# A helical minibinder against fungal Autophagy-related protein 101

The binder covered a surface of fungal Autophagy-related protein 101 that stretched from a patch of strands, across two helices, to a loop rich in proline and threonine. It had 64 residues and laid two helices of its own along this site.

Target sequence: MEPRRRPEYHIDIFADLACVKDVVKAILHTIFFHRYFTSILPLTRDLLDLTLPAIDDVDLETLIEQRTMALVRAIEGTHQQRGRGQLVVQFFEKKRKKAYFFGRAEEDVCWEQWTLDVTLAQPRTETVRRAMTKSLEKAAHKIISIVNRDKDHIPPITTTDANPFPYQIVVNPKSVAENDWRPRIGLF

Starting binder: DEAELRQLSFLAKAEFYQKKLKKIQKAYRKSGDDSPEAYERYQKARNEVMDDFDDFLLVLLVPR

All structures and effects on binding were computed rather than measured. Each mutant was made from, and compared with, the parent sequence, meaning the best design up to that point. Edits always refer to the binder.

## The strand patch and the loop backbone

The first mutant combined F10Y and Q18I in helix 1. F10 had nestled among target F33, P42, T44 and P53, while Q18 had hydrogen-bonded to the backbone of target I40. The predicted effect was negative, and the edits were dropped. The mutant could not be placed reliably, but burying a hydroxyl or losing the hydrogen bond could each have been costly.

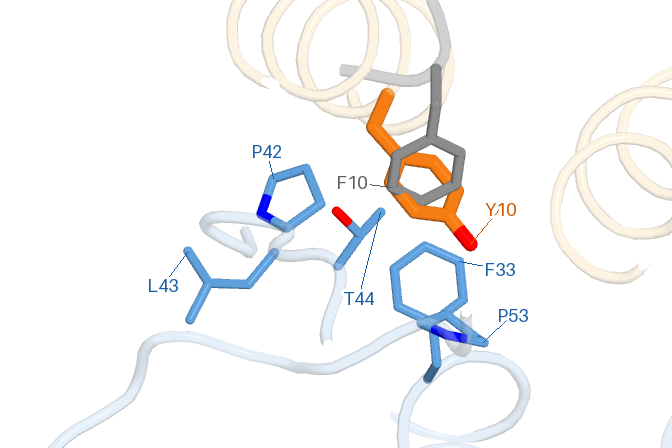
F10Y among target F33, P42, L43, T44 and P53, with the old side chain gray, the new one orange and target residues blue. These views use one predicted model apiece and draw its polar contacts as dashes; a bond that most other predictions lack is treated as absent in the text.

F10L changed the same ring and came with R46F in helix 2, where the arginine had hydrogen-bonded to the backbone of target K151 and I154. The calculation strongly disfavored the pair. No dependable pose emerged. Leucine may have underfilled the patch, and phenylalanine cannot donate hydrogen bonds to backbone carbonyls.

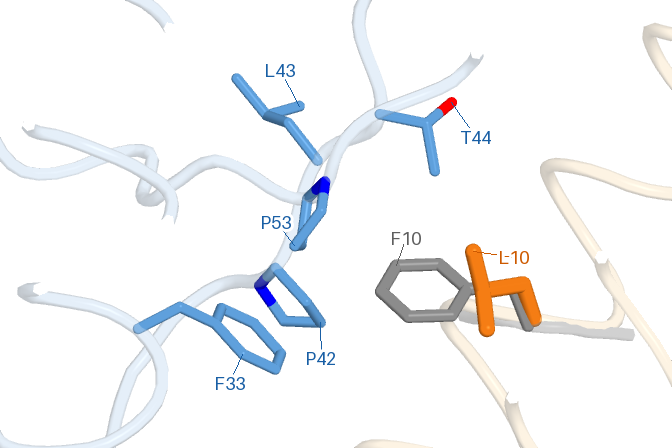
F10L, laid onto the parent's pose, near target F33, P42, T44 and P53.

Q25M and R46I replaced a helix 1 glutamine lying against target I157 and, again, the backbone-binding arginine. The result was a large predicted loss, with no trustworthy placement. Losing the arginine's reach and hydrogen bonds was a plausible cause, although Q25M could have contributed.

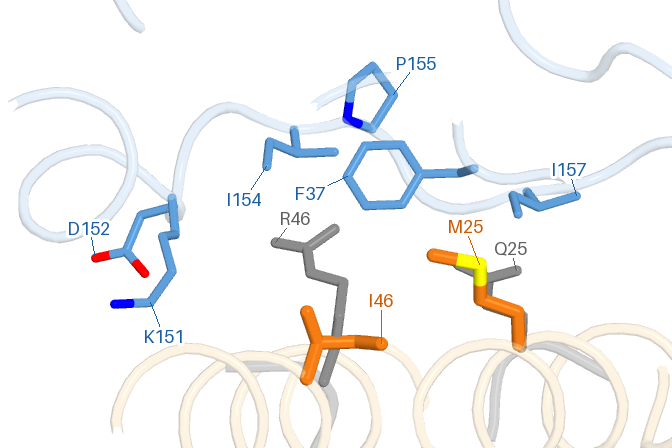
R46I and Q25M near target F37, K151, I154, P155 and I157.

R46E reversed that arginine's charge, while L58K replaced a helix 2 leucine resting on target I144. This mutant underperformed badly in silico, and its contacts were uncertain. Glutamate would be a poor partner for carbonyl oxygens, and lysine would bring charge to a hydrophobic contact.

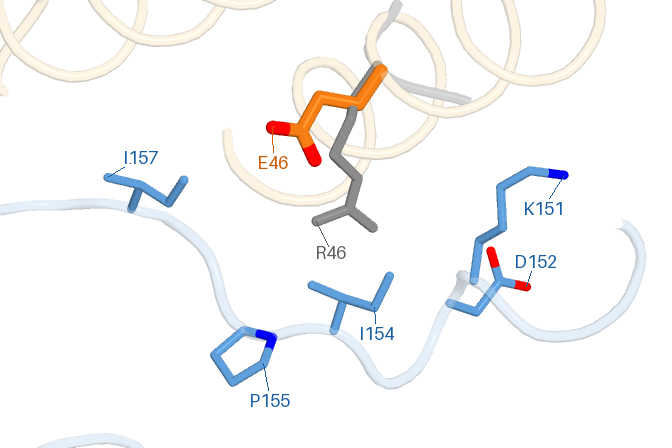
R46E, laid onto the parent's pose, beside target K151, D152, I154 and P155.

F10Y was tried again in the strand patch, now with M50L in helix 2, where methionine had touched target F37 and K151. A predicted loss left the starting design as the parent sequence. Without a reliable pose, the cause stayed open: the hydroxyl shared with the first mutant was suspect, but branched leucine might also have fitted less well than flexible methionine.

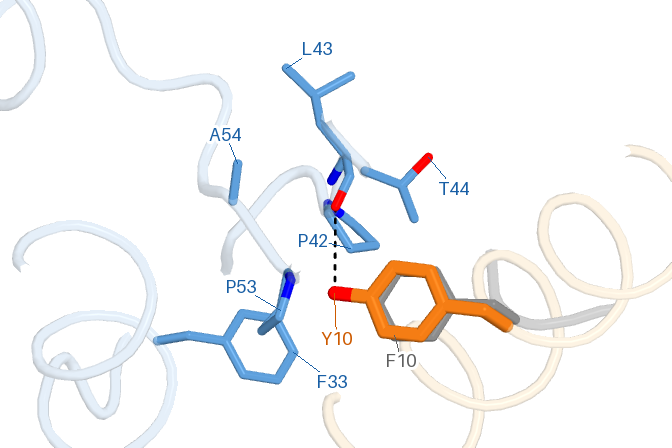
F10Y surrounded by target F33, P42, T44, P53 and A54.

## The proline-rich loop and the adjoining helix

Q25N shortened the side chain against target I157, and Y39I removed a helix 2 ring that had rested on target P156. The calculation favored this mutant, which became the parent sequence. N25 still reached target I157, whereas I39 only grazed P156. Elsewhere, binder Y28 met target T158, and binder Y42 and R46 gained hydrogen bonds to the target backbone at I157 and P155, respectively. The smaller side chains may together have let the loop settle closer.

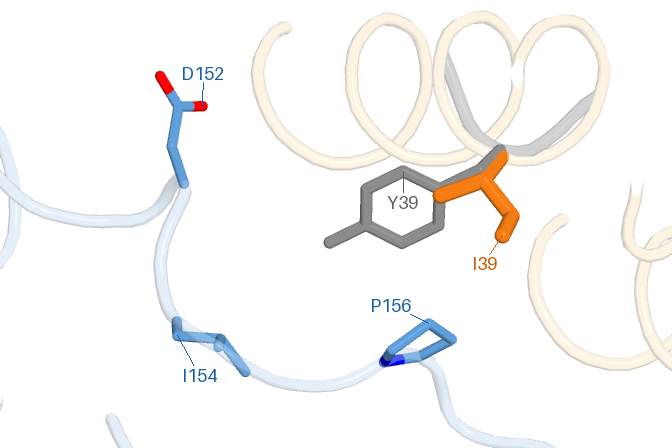
Y39I beside target D152, I154 and P156.

D54Q and D55N neutralized two acids in helix 2. D54 had touched target N148, and D55 had lacked a steady partner. The prediction was essentially unchanged, so the pair was not kept. Q54 added packing and a backbone hydrogen bond at target V147, and N55 brushed N148, but these contacts brought no evident benefit.

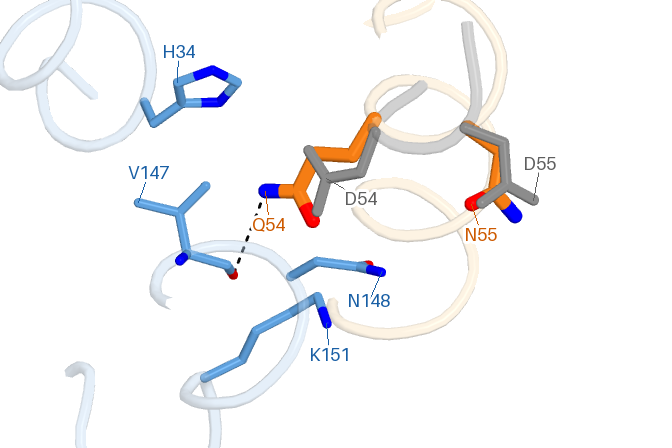
D54Q and D55N near target H34, V147, N148 and K151.

M50D replaced the methionine against target F37 and K151, and D51S replaced an aspartate salt-bridged to that lysine. The mutant underperformed in silico and was set aside. Binder D50 and D54 both formed salt bridges with target K151, but position 50 lost target F37, and binder Y28 lost target T158. The new charge pairs probably did not make up for the missing hydrophobic packing.

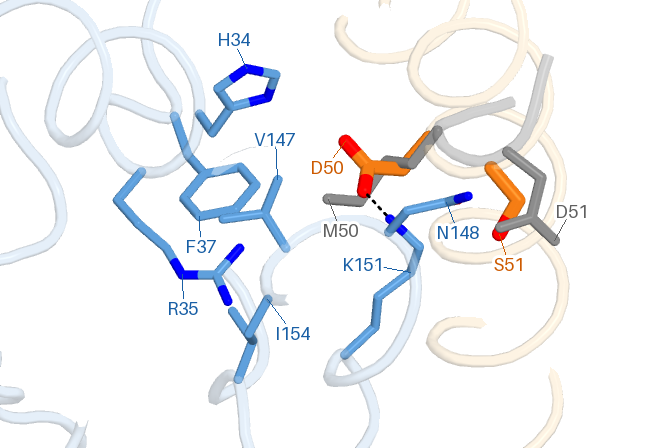
M50D and D51S near target H34, F37, N148 and K151.

## The two ends of the interface

R29I altered a helix 1 arginine lying along target T158, T159 and T160, and L60W altered a helix 2 leucine touching target T51. The predicted gain was large, and both edits entered the parent sequence. I29 lay against target I157, T158 and T159, while W60 spread over target T44, T51 and L52. Binder D54 gained a salt bridge to target K151, although binder Q18 and Y42 lost their hydrogen bonds to the target backbone. Better nonpolar packing at either end could explain the gain, but neither edit was tested alone.

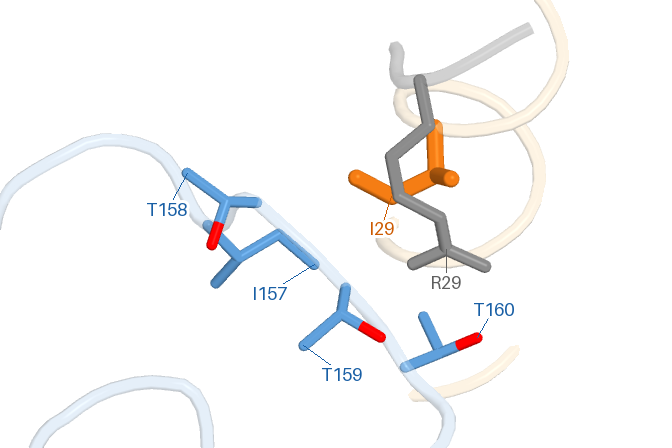
R29I against target I157, T158, T159 and T160.

L61I changed a helix 2 leucine touching target A140, and R64I changed the terminal arginine, which had no lasting contact. The predicted effect was neutral, and the parent sequence stood. I61 reached target A140 and I144, while I64 remained free, consistent with a conservative swap and a tail outside the interface.

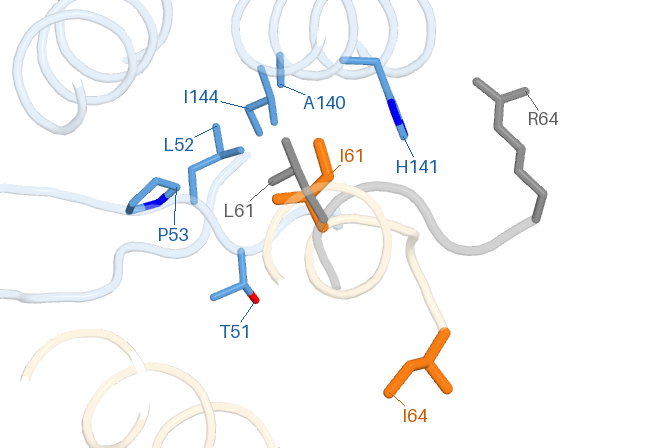
L61I and R64I with target T51, L52, A140, H141 and I144.

## Around target K151

D51S and D54Q removed two salt bridges to target K151. D54 had also hydrogen-bonded to target H34 and touched V147 and N148. This combination outperformed the parent sequence in silico and replaced it. Both new side chains hydrogen-bonded to target K151, and Q54 kept the H34 bond while adding one to the N148 backbone. Binder Q18 also regained its bond to target I40.

Neutral polar groups may have suited this site because they are cheaper to bury than acids. Each edit had appeared earlier without a predicted gain, so the partner edit or the surrounding sequence apparently mattered.

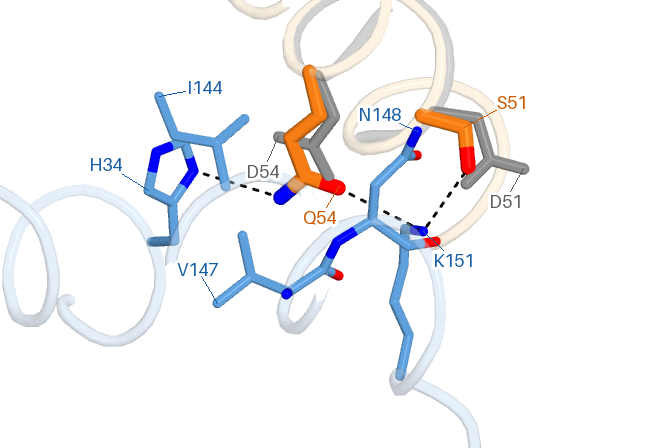
D54Q and D51S among target H34, V147, N148 and K151.

## Contacts along both binder helices

A14Q enlarged an alanine facing target P42, and Y28I replaced a ring lying on target P156 and I157. The predicted effect of these helix 1 edits was strongly negative. Neither new residue held a steady contact, and binder L11, Q18 and I29 lost interactions too. Crowding at position 14, loss of the ring, or both may have shifted the helix.

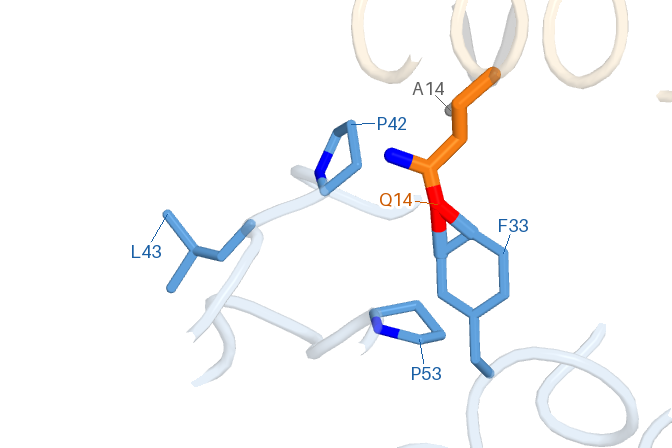
A14Q near target F33, P42, L43 and P53.

R46Y replaced the arginine now bonded to the backbone of target K151, I154 and P155, while L61G removed the side chain against target A140 and H141. A large predicted loss followed, and the binder's position was uncertain. Tyrosine was unlikely to reproduce the arginine's bonds, and glycine could have both removed packing and loosened the helix.

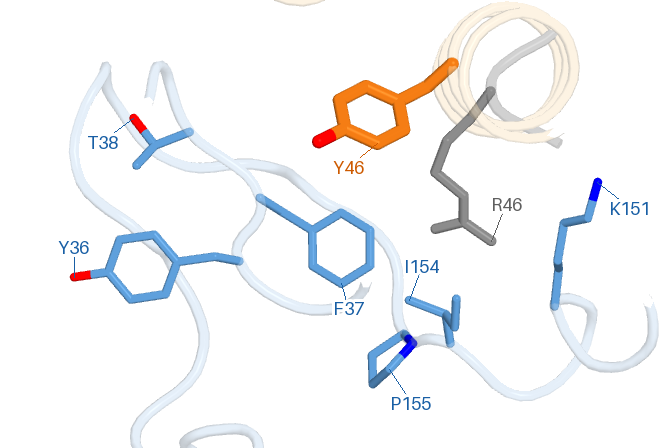
R46Y near target F37, K151, I154 and P155.

F10Q and L61N put amides where the binder had packed against target F33, T44 and P53, and against A140 and H141, respectively. The mutant was heavily disfavored by the calculation and had no reliable pose. Polar groups probably matched one or both of these largely nonpolar patches poorly.

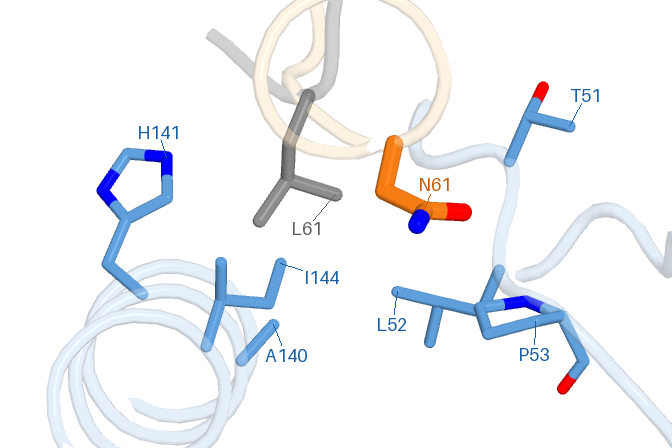
L61N near target L52, A140, H141 and I144.

Q18M replaced the glutamine bonded to the backbone of target I40, and V62D changed a tail valine that had skimmed target E137 and H141. Neither a gain nor a loss was predicted, and the edits were not retained. M18 contacted target F33, I40 and P42, D62 had no steady partner, and binder R6 gained a hydrogen bond to target T51. Added packing may have offset the lost backbone bond.

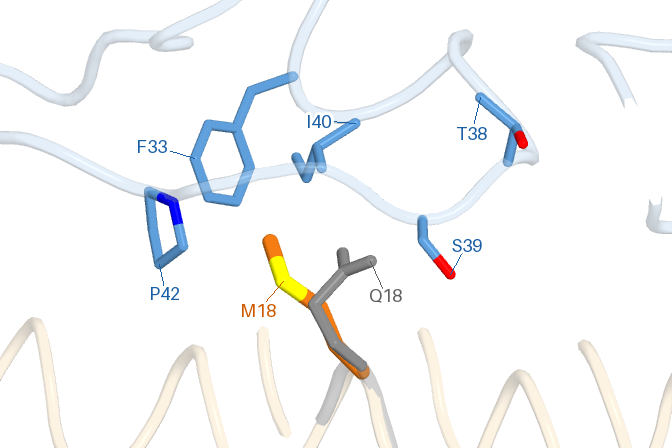
Q18M beside target F33, T38, S39, I40 and P42.

## What the target wants from a binder

The best design carried Q25N, R29I, Y39I, D51S, D54Q and L60W. It showed a large predicted gain over the start, and its interface was modelled with confidence.

Final binder: DEAELRQLSFLAKAEFYQKKLKKINKAYIKSGDDSPEAIERYQKARNEVMSDFQDFLLVWLVPR

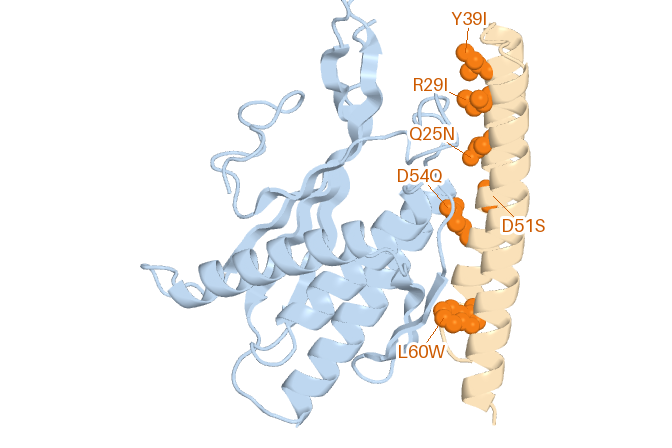
The final complex, with the target pale blue, the binder pale orange and side chains that differ from the start as orange spheres.

The predictions favored arginine at binder position 46, donating hydrogen bonds to the target's loop backbone, and neutral hydrogen-bonding residues at 51 and 54 beside target K151. Around these, they favored nonpolar packing: binder F10 and W60 on the strand patch, M50 on target F37, and aliphatic side chains at 58 and 61 on the helix bearing target A140 and I144. Along the target loop, the preferred binder set was N25, Y28, I29 and I39, while small A14 suited the approach to target P42.

The calculations disfavored mutants that replaced binder F10 or R46, put charge at 50 or 58, enlarged A14 while removing the Y28 ring, or put glycine or asparagine at 61. Because every mutant carried two edits, these preferences for individual positions remain inferences.